# Design review: an antibody Fv against maltose O-acetyltransferase

A lysine on a strand near the C-terminus of bacterial maltose O-acetyltransferase stood out in this site, because both chains of the starting antibody Fv met it. All structures and binding changes described here were computed, and none was checked by measurement.

Target sequence: MALGGITIEDNVQIGPNVTLLTANHDIKQMNILNTKPIHIKQGAWIGARAIILPGITIGEHAIVGAGSVVTKSVANFDVVAGNPAKVIKRNGESHG

Starting design: VH: QVQLQQWGAGLLKPSETLSLTCGVYGESLSFNGYSWVRQPPGKRLEWIGEILPNGRTYYHPSLKSRVTISLDMSKNQFSLNLTSVTAADTAVYFCARLNLAGQVGLDPWGQGTLVTVSS VL: DIQMTQSPSFVSASVGDRVTITCRASQGIDNNVAWYQQKPGKAPKLVIYADSNLHSGVPSRFSGSGSGTEFTLTISSLQPEDFATYYCQHYDEYSSFGQGTKLEIK

A model of the two together, with the target as the first chain:
Amino acid sequence: MALGGITIEDNVQIGPNVTLLTANHDIKQMNILNTKPIHIKQGAWIGARAIILPGITIGEHAIVGAGSVVTKSVANFDVVAGNPAKVIKRNGESHG
Amino acid sequence: QVQLQQWGAGLLKPSETLSLTCGVYGESLSFNGYSWVRQPPGKRLEWIGEILPNGRTYYHPSLKSRVTISLDMSKNQFSLNLTSVTAADTAVYFCARLNLAGQVGLDPWGQGTLVTVSS
Amino acid sequence: DIQMTQSPSFVSASVGDRVTITCRASQGIDNNVAWYQQKPGKAPKLVIYADSNLHSGVPSRFSGSGSGTEFTLTISSLQPEDFATYYCQHYDEYSSFGQGTKLEIK
């Protein structure tokens, strides 16, 4: 199963045109010979047109800025942006 | 093109609550973060805090007990409340968008509001 | 809390001069420093993002560099409209601005 390497937990928000790569360059071509899974943990927010590379975990309540290229796993509650994505905020408090 | 416009009362007495609102035009609040920054007369810029698209907030530790930043999605506005003001809170207050898409930084900024706390 | 310290605090320079402003972090930081230009009575404007990237619409005479604890903004040939106060900013858990560098005409 080519998509067996993608896990998306509850309350994740994913913007339009986000690309999840699991060992090729296009999730639409899930013909992976060697799959590296992607895991998007609960409450993560992924901005439009972001690209997530193979084997990446997006932590709980993490934020990926729009258009980012995520080349390293993102810690819980971190905010990353850019290409390659860099942490721009760590360990914040939520005030709803 | 995104524009920010801000408003609120500019003259306060000690112990009152500072309340400012920033309207965001040309973009939904759901795409970026939004910050408040102040500048006491003749002094440096001081970051107050910000709110992210998912409602998470970050506040400067020295202000955390007195500051609240909120989103109003229905009006596409965000706000600053700073309680128990003193003369040390006299400053020009700016709202700004924390751009999370590509060019990470504060852009654009509101026009600024001078808030004076009388003695 | 990471503090950003700018030097010099004040520069007196002529049109055509090259100016370099330094921002030093109190400890090593990631490469996410921004630079802002502020004219009297106005809101700041973003000039450089992510240490070295020119913000849209900013003249190419502006450049940024740096890593670790030291970051610089350079203006290669000053123009009359460049006389302003410049601030660096770094994001981490909290954000901090440098104290500013005022650039005035000699």
């Amino acid at each position: 199963m080519a998509l067996g390497g993608i896990t998306i937990e509850d309350n994740v928000q994913i913007g339009p045109n986000v690309t999840l790569l699991t060992a090729n360059h296009d999730i639409k071509q899930m013909n992976i010979l060697n799959t590296k899974p992607i895991h998007i943990k609960q409450g993560a927010w992924i901005g439009a047109r972001a690209i997530i590379l193979p084997g990446i975990t997006i932590g709980e309540h993490a934020i990926v800025g729009a258009g980012s290229v995520v080349t390293k796993s993102v810690a819980n509650f971190d905010v990353v942006a850019g290409n390659p994505a860099k942490v721009i905020k760590r360990n914040g408090e939520s005030h709803g | 093109q995104v524009q920010l416009q801000q408003w609120g009362a500019g003259l306060l007495k000690p112990s009152e609550t500072l309340s400012l609102t920033c309207g965001v035009y040309g973009e939904s609040l759901s795409f970026n973060g939004y910050s408040w920054v102040r500048q006491p007369p003749g002094k440096r810029l001081e970051w107050i805090g910000e709110i992210l698209p998912n409602g998470r907030t970050y506040y400067h530790p020295s202000l955390k007990s007195r500051v609240t930043i909120s989103l109003d999605m229905s009006k596409n506005q965000f706000s600053l409340n700073l309680t128990s003001v003193t003369a040390a809170d006299t400053a020009v207050y700016f709202c700004a968008r924390l751009n999370l898409a590509g060019q990470v930084g504060l852009d654009p900024w509101g026009q600024g509001t001078l808030v004076t706390v009388s003695s | 809390d990471i503090q950003m310290t700018q030097s010099p605090s004040f520069v007196s320079a002529s049109v055509g001069d090259r100016v370099t402003i330094t921002c030093r972090a109190s400890q090593g930081i990631d490469n996410n420093v921004a630079w802002y230009q502020q004219k009297p009575g106005k809101a700041p404007k973003l000039v450089i993002y992510a240490d070295s990237n020119l913000h849209s619409g900013v003249p190419s005479r502006f450049s940024g560099s740096g890593s670790g604890t030291e970051f610089t903004l350079t203006i290669s040939s000053l123009q009359p409209e460049d006389f302003a106060t410049y601030y660096c900013q770094h994001y981490d858990e909290y954000s901090s601005f440098g104290q500013g560098t005022k650039l005035e005409i000699k």

Numbering runs sequentially along each chain and follows no antibody scheme. That lysine, target Lys89, formed a salt bridge with VH Glu50 and backbone hydrogen bonds with VL Asp92 and Glu93. CDR-H2 also lay against target Trp45, Ile63 and Phe77, while CDR-H3 met target Ala66 and Ile88. Each trial modified the template, meaning the best design up to that point.

## CDR-H2 and its surroundings

In trial 1, VH Arg56Thr seemed to diminish predicted affinity. The arginine had rested on target Phe77 and hydrogen-bonded to its backbone. Threonine probably lacked the reach, although the variant could not be placed reliably.

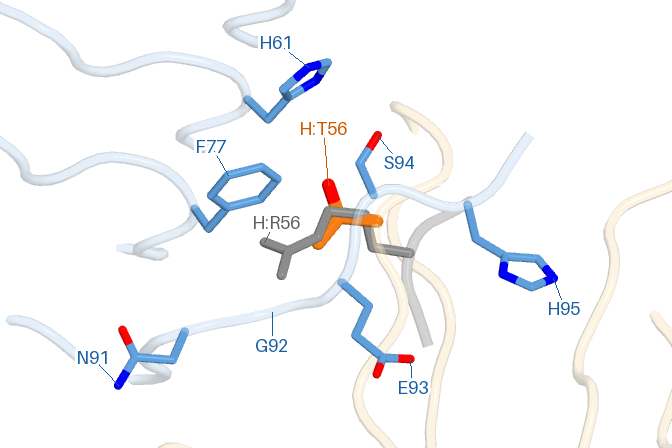
VH Arg56Thr near target Phe77 and Asn91, with the old side chain gray, the new one orange and target residues blue. In every panel, a dashed line is a polar contact in that particular model; the description keeps to bonds found in a majority of the models.

In trial 2, the modelled affinity of VH Thr57Tyr came out ahead, and this variant became the template. Threonine had only grazed target His95. Tyrosine lay along target Glu93, Ser94 and His95, with a main-chain hydrogen bond to that glutamate, while VH Arg56 and Tyr58 gained bonds to the target Asn91 backbone. The broad ring plausibly helped settle the target's tail against CDR-H2.

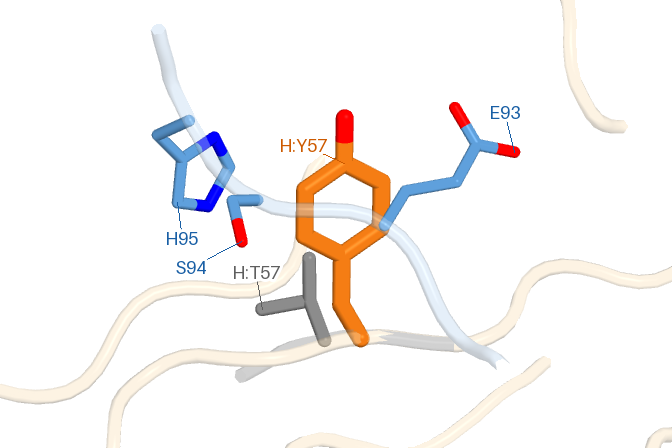
VH Thr57Tyr with target Glu93, Ser94 and His95.

VH Ser30Thr with VH Pro53Leu, in trial 3, was predicted to make a poorer binder. Position 30 lost its faint touch on target Trp45, while leucine met that ring as proline had. VH Arg56 and Tyr58 lost their bonds to target Asn91, which may have outweighed new packing by VH Phe31 and Leu100.

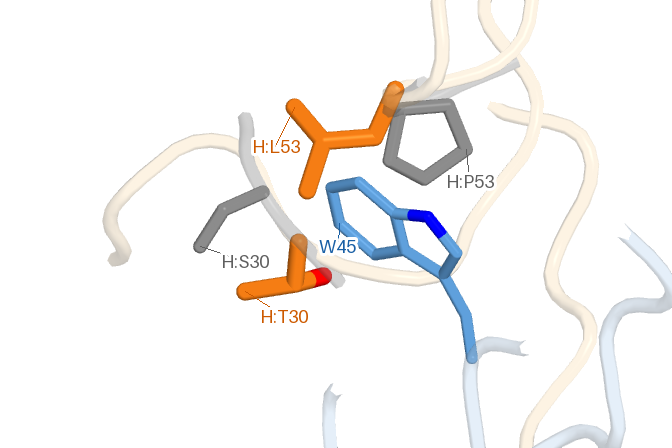
VH Ser30Thr and Pro53Leu with target Trp45.

After VH Glu50Thr and VH Ile51Thr in trial 4, computed affinity was much lower. The short, neutral Thr50 gave up the salt bridge to target Lys89, and position 51 gained only a glancing contact with target His95. Losing the charge pair was the likelier cause, despite a new bond from VL Ser95 to the lysine, but neither replacement was tested alone.

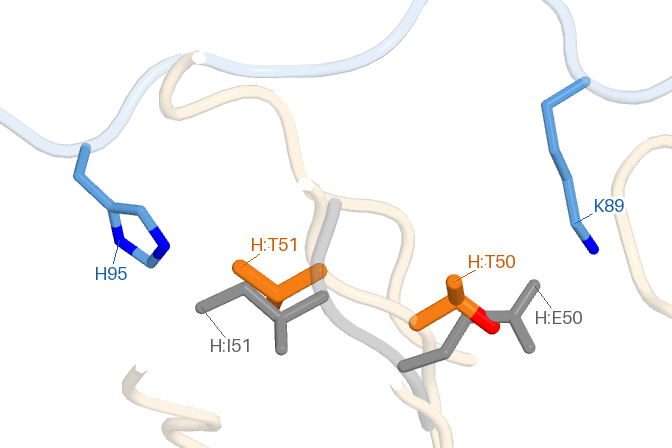
VH Glu50Thr and Ile51Thr with target Lys89 and His95.

In trial 5, VH Tyr59Ile with VH Leu98Gln appeared to weaken predicted binding. Position 59 had no stable target contact before or after, and position 98 lost only a faint one with target Lys89. The contacts did not explain the decline.

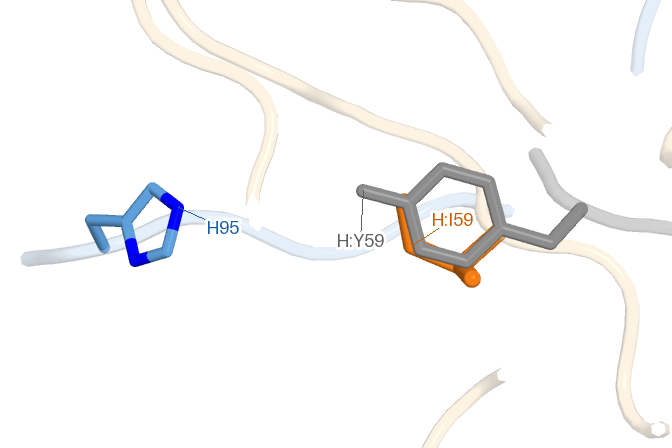
VH Tyr59Ile with target His95.

## CDR-L3, CDR-H3 and the target's Lys89 strand

In trial 6, VL Tyr91Asp with VL Asp92Glu came out about even in modelled affinity, and the template was retained. Position 91 traded packing on target Ile88 for a salt bridge to Lys89. VL Glu92 kept the backbone bond to that lysine and formed a salt bridge with target Arg90. The cost of stripping water from these charges may have offset the gains.

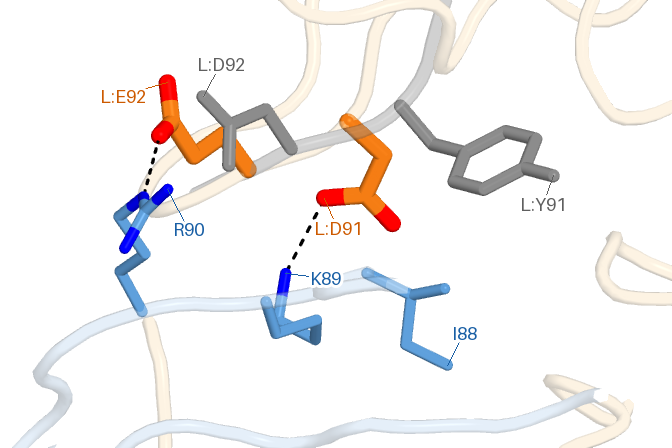
VL Tyr91Asp and Asp92Glu with target Ile88, Lys89 and Arg90.

VH Tyr58Phe with VL Glu93Gln, in trial 7, was expected to leave a weaker binder. Phenylalanine preserved the packing on target Lys89, Asn91 and Gly92 but, lacking a hydroxyl, lost the bond to the Asn91 backbone. The VL glutamine still engaged target Lys89 and Asn91, so the missing hydroxyl was a plausible, though unisolated, cause.

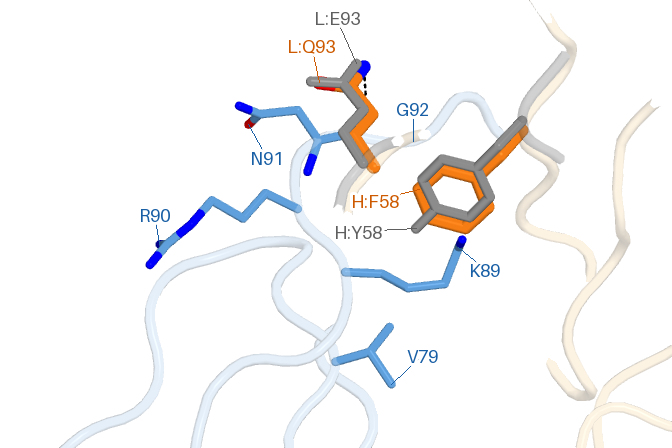
VH Tyr58Phe and VL Glu93Gln with target Lys89, Arg90, Asn91 and Gly92.

After VH Leu100Gly and VL Tyr91Trp in trial 8, predicted affinity was far lower. The leucine had skimmed a largely nonpolar target patch including Ile63, Val79, Ala81 and Ile88, and the tyrosine had leaned on Ile88. No dependable arrangement emerged for the variant. Glycine may have uncovered the patch or loosened the loop, and tryptophan may have been too bulky.

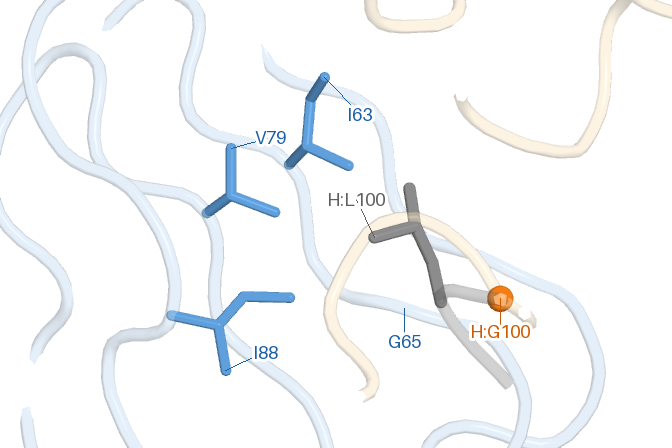
VH Leu100Gly, laid onto the template's pose, with target Ile63, Gly65, Val79 and Ile88.

In trial 9, VH Ala101Val with VH Val104Asn seemed to reduce computed affinity. Their packing on target Ala66 and Ile88, respectively, faded to light touches, and VH Arg56 lost bonds to the target backbone. Extra bulk at 101 or a polar amide facing isoleucine could each have spoiled the fit.

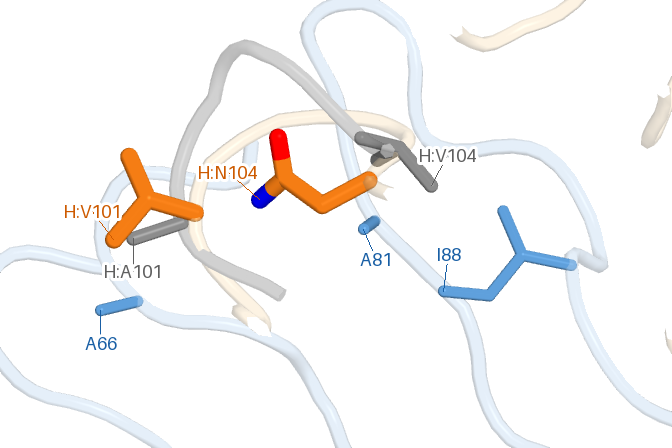
VH Ala101Val and Val104Asn with target Ala66, Ala81 and Ile88.

The VL Asp92Ser and Glu93Asp variant of trial 10 fell behind the template in predicted affinity. Serine kept the backbone bond to target Lys89. The shorter VL Asp93 let go of target Lys89 and Asn91 and engaged Arg90 instead. Reduced reach at 93 or lost charge at 92 may have been responsible.

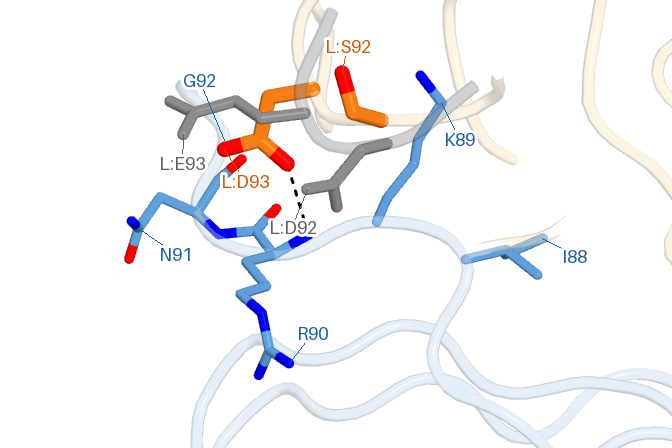
VL Asp92Ser and Glu93Asp with target Lys89, Arg90 and Asn91.

VH Leu100Thr alone, in trial 11, was predicted to make a far poorer binder. Threonine settled on target Ile88 in place of leucine's light, widespread contacts, and VL Glu93 lost its bond to target Asn91. As in trial 8, this suggested that a large nonpolar side chain mattered here even without tight packing.

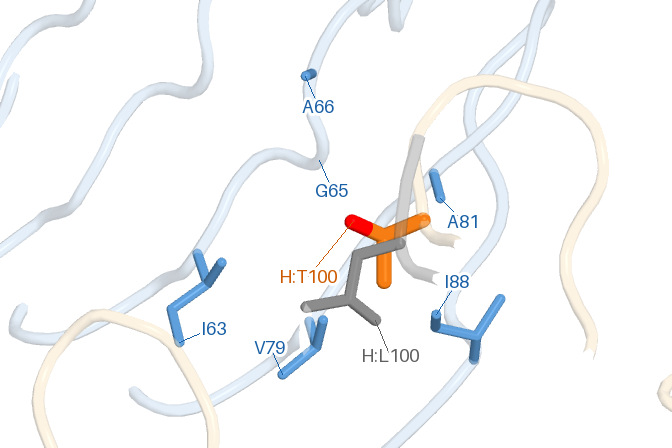
VH Leu100Thr with target Ile63, Val79, Ala81 and Ile88.

## The target's tail and the surface around Trp45 and Ile63

After VH Tyr58Arg and VL Asn31Trp in trial 12, modelled affinity was lower. Arginine merely brushed target Asn91, where tyrosine had packed and hydrogen-bonded, and VH Tyr57 lost its main-chain bond to target Glu93. VL position 31 only grazed target Lys86 in either form. Exchanging a ring for a positive charge beside target Lys89 was the more likely problem.

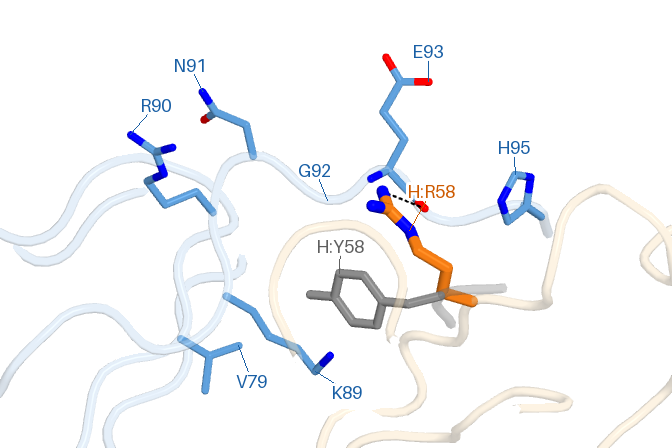
VH Tyr58Arg with target Lys89, Asn91, Gly92 and Glu93.

In trial 13, VH Ser30Leu with VH Leu100His appeared to lessen predicted affinity. Position 30 lost its touch on target Trp45, and histidine found no lasting contact with the nonpolar patch, perhaps because it was too polar. The Fv also shifted and VH Arg56 lost its bonds to the target backbone, making the cause hard to assign.

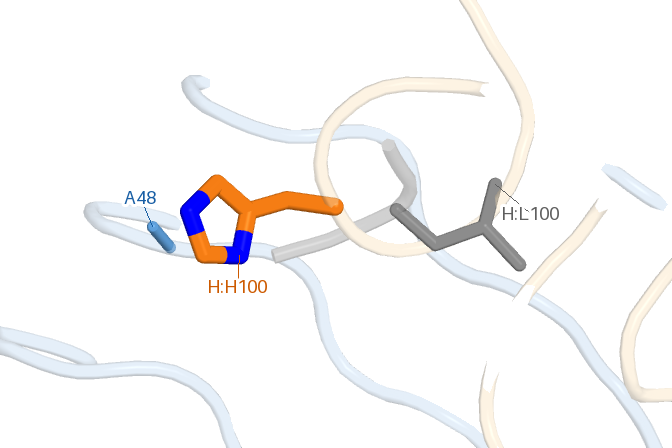
VH Leu100His near target Ala48, with the old binder laid onto the new pose.

In trial 14, VH Asn54Pro with VL Tyr91Gly came out ahead in computed affinity, and both replacements entered the template. Proline kept contact with target Trp45 but not Ile63, and glycine surrendered most of the packing on target Ile88. Meanwhile VH Phe31 reached target Trp45, and VH Leu52 and Leu100 reached target Val79. A stiffer CDR-H2 or the space freed in CDR-L3 may have allowed this repacking.

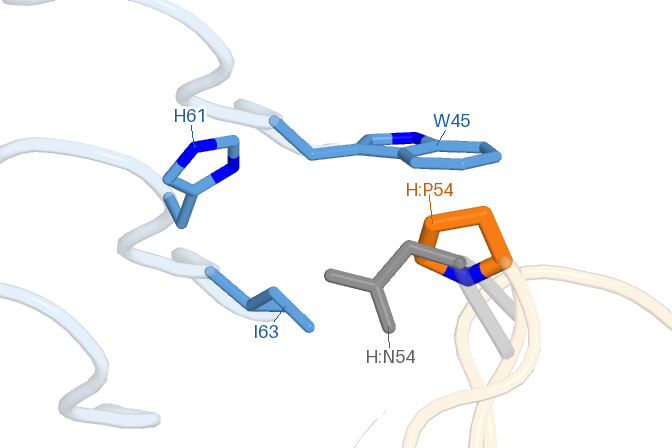
VH Asn54Pro with target Trp45, His61 and Ile63.

VH Arg56Leu, in trial 15, was predicted to give a poorer binder. Leucine lay against target Ile63, Phe77 and Gly92 but could not reproduce arginine's bonds to the His61 and Phe77 backbone. VH Tyr57 and Tyr58 also lost contacts with the tail. Together with trial 1, this pointed to a need for a long hydrogen-bond donor.

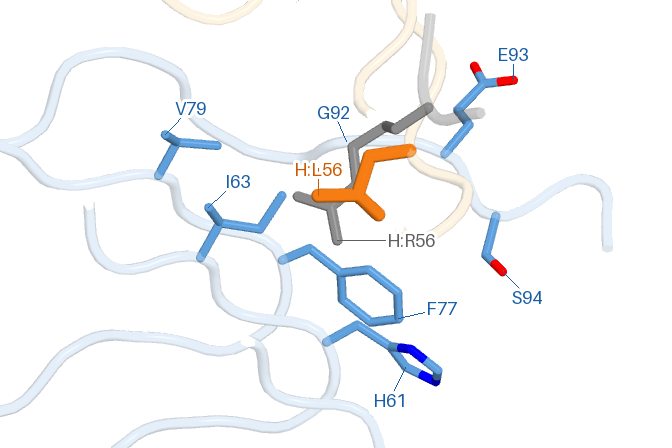
VH Arg56Leu with target His61, Ile63, Phe77 and Gly92.

After VH Phe31Asp and VH Tyr34Trp in trial 16, predicted affinity was higher, and both were kept. Phenylalanine had packed against target Trp45 and Gly47, whereas aspartate only skimmed Trp45. Position 34 had no stable target contact in either form. VH Leu52, Pro53 and Pro54 gained packing on target Lys89, Trp45 and Ile63, respectively, while VH Arg56 and Leu100 lost some. The benefit was probably indirect, and the contacts did not reveal its source.

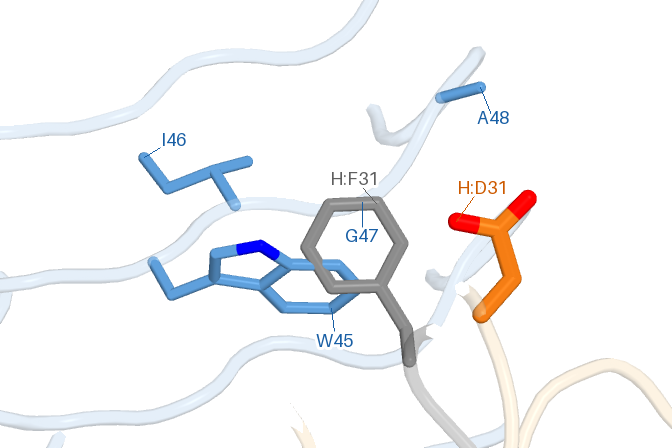
VH Phe31Asp with target Trp45, Ile46, Gly47 and Ala48.

## The interface as a whole

The best design came from trial 16 and carried VH Phe31Asp, Tyr34Trp, Asn54Pro and Thr57Tyr, plus VL Tyr91Gly. It was predicted to bind far better than the starting design, with moderate confidence in the modelled interface.

Final design: VH: QVQLQQWGAGLLKPSETLSLTCGVYGESLSDNGWSWVRQPPGKRLEWIGEILPPGRYYYHPSLKSRVTISLDMSKNQFSLNLTSVTAADTAVYFCARLNLAGQVGLDPWGQGTLVTVSS VL: DIQMTQSPSFVSASVGDRVTITCRASQGIDNNVAWYQQKPGKAPKLVIYADSNLHSGVPSRFSGSGSGTEFTLTISSLQPEDFATYYCQHGDEYSSFGQGTKLEIK

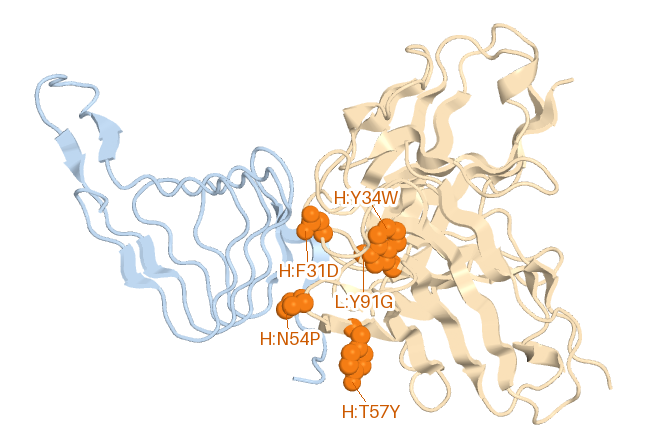
The final complex, with the target pale blue, the binder pale orange and side chains that differ from the start as orange spheres.

The predictions favored an interface carried by CDR-H2: an acid at VH 50 opposite target Lys89, arginine at VH 56 to reach the target backbone, and tyrosines at VH 57 and 58 along the tail. Of the gains, only VH Thr57Tyr was isolated. Prolines at VH 53 and 54 suited target Trp45, while VH Leu100, Ala101 and Val104 suited the nonpolar patch. In VL, Asp30, Asp92 and Glu93 held the target stretch from Lys89 to Asn91, and a ring at VL 91 appeared dispensable.

The predictions disfavored removing the arginine at VH 56 or placing small or polar residues at VH 100. On the weaker evidence of paired replacements, they also argued against neutralizing VH Glu50, removing the ring or hydroxyl of VH Tyr58, making VH 104 polar and shortening VL Glu93.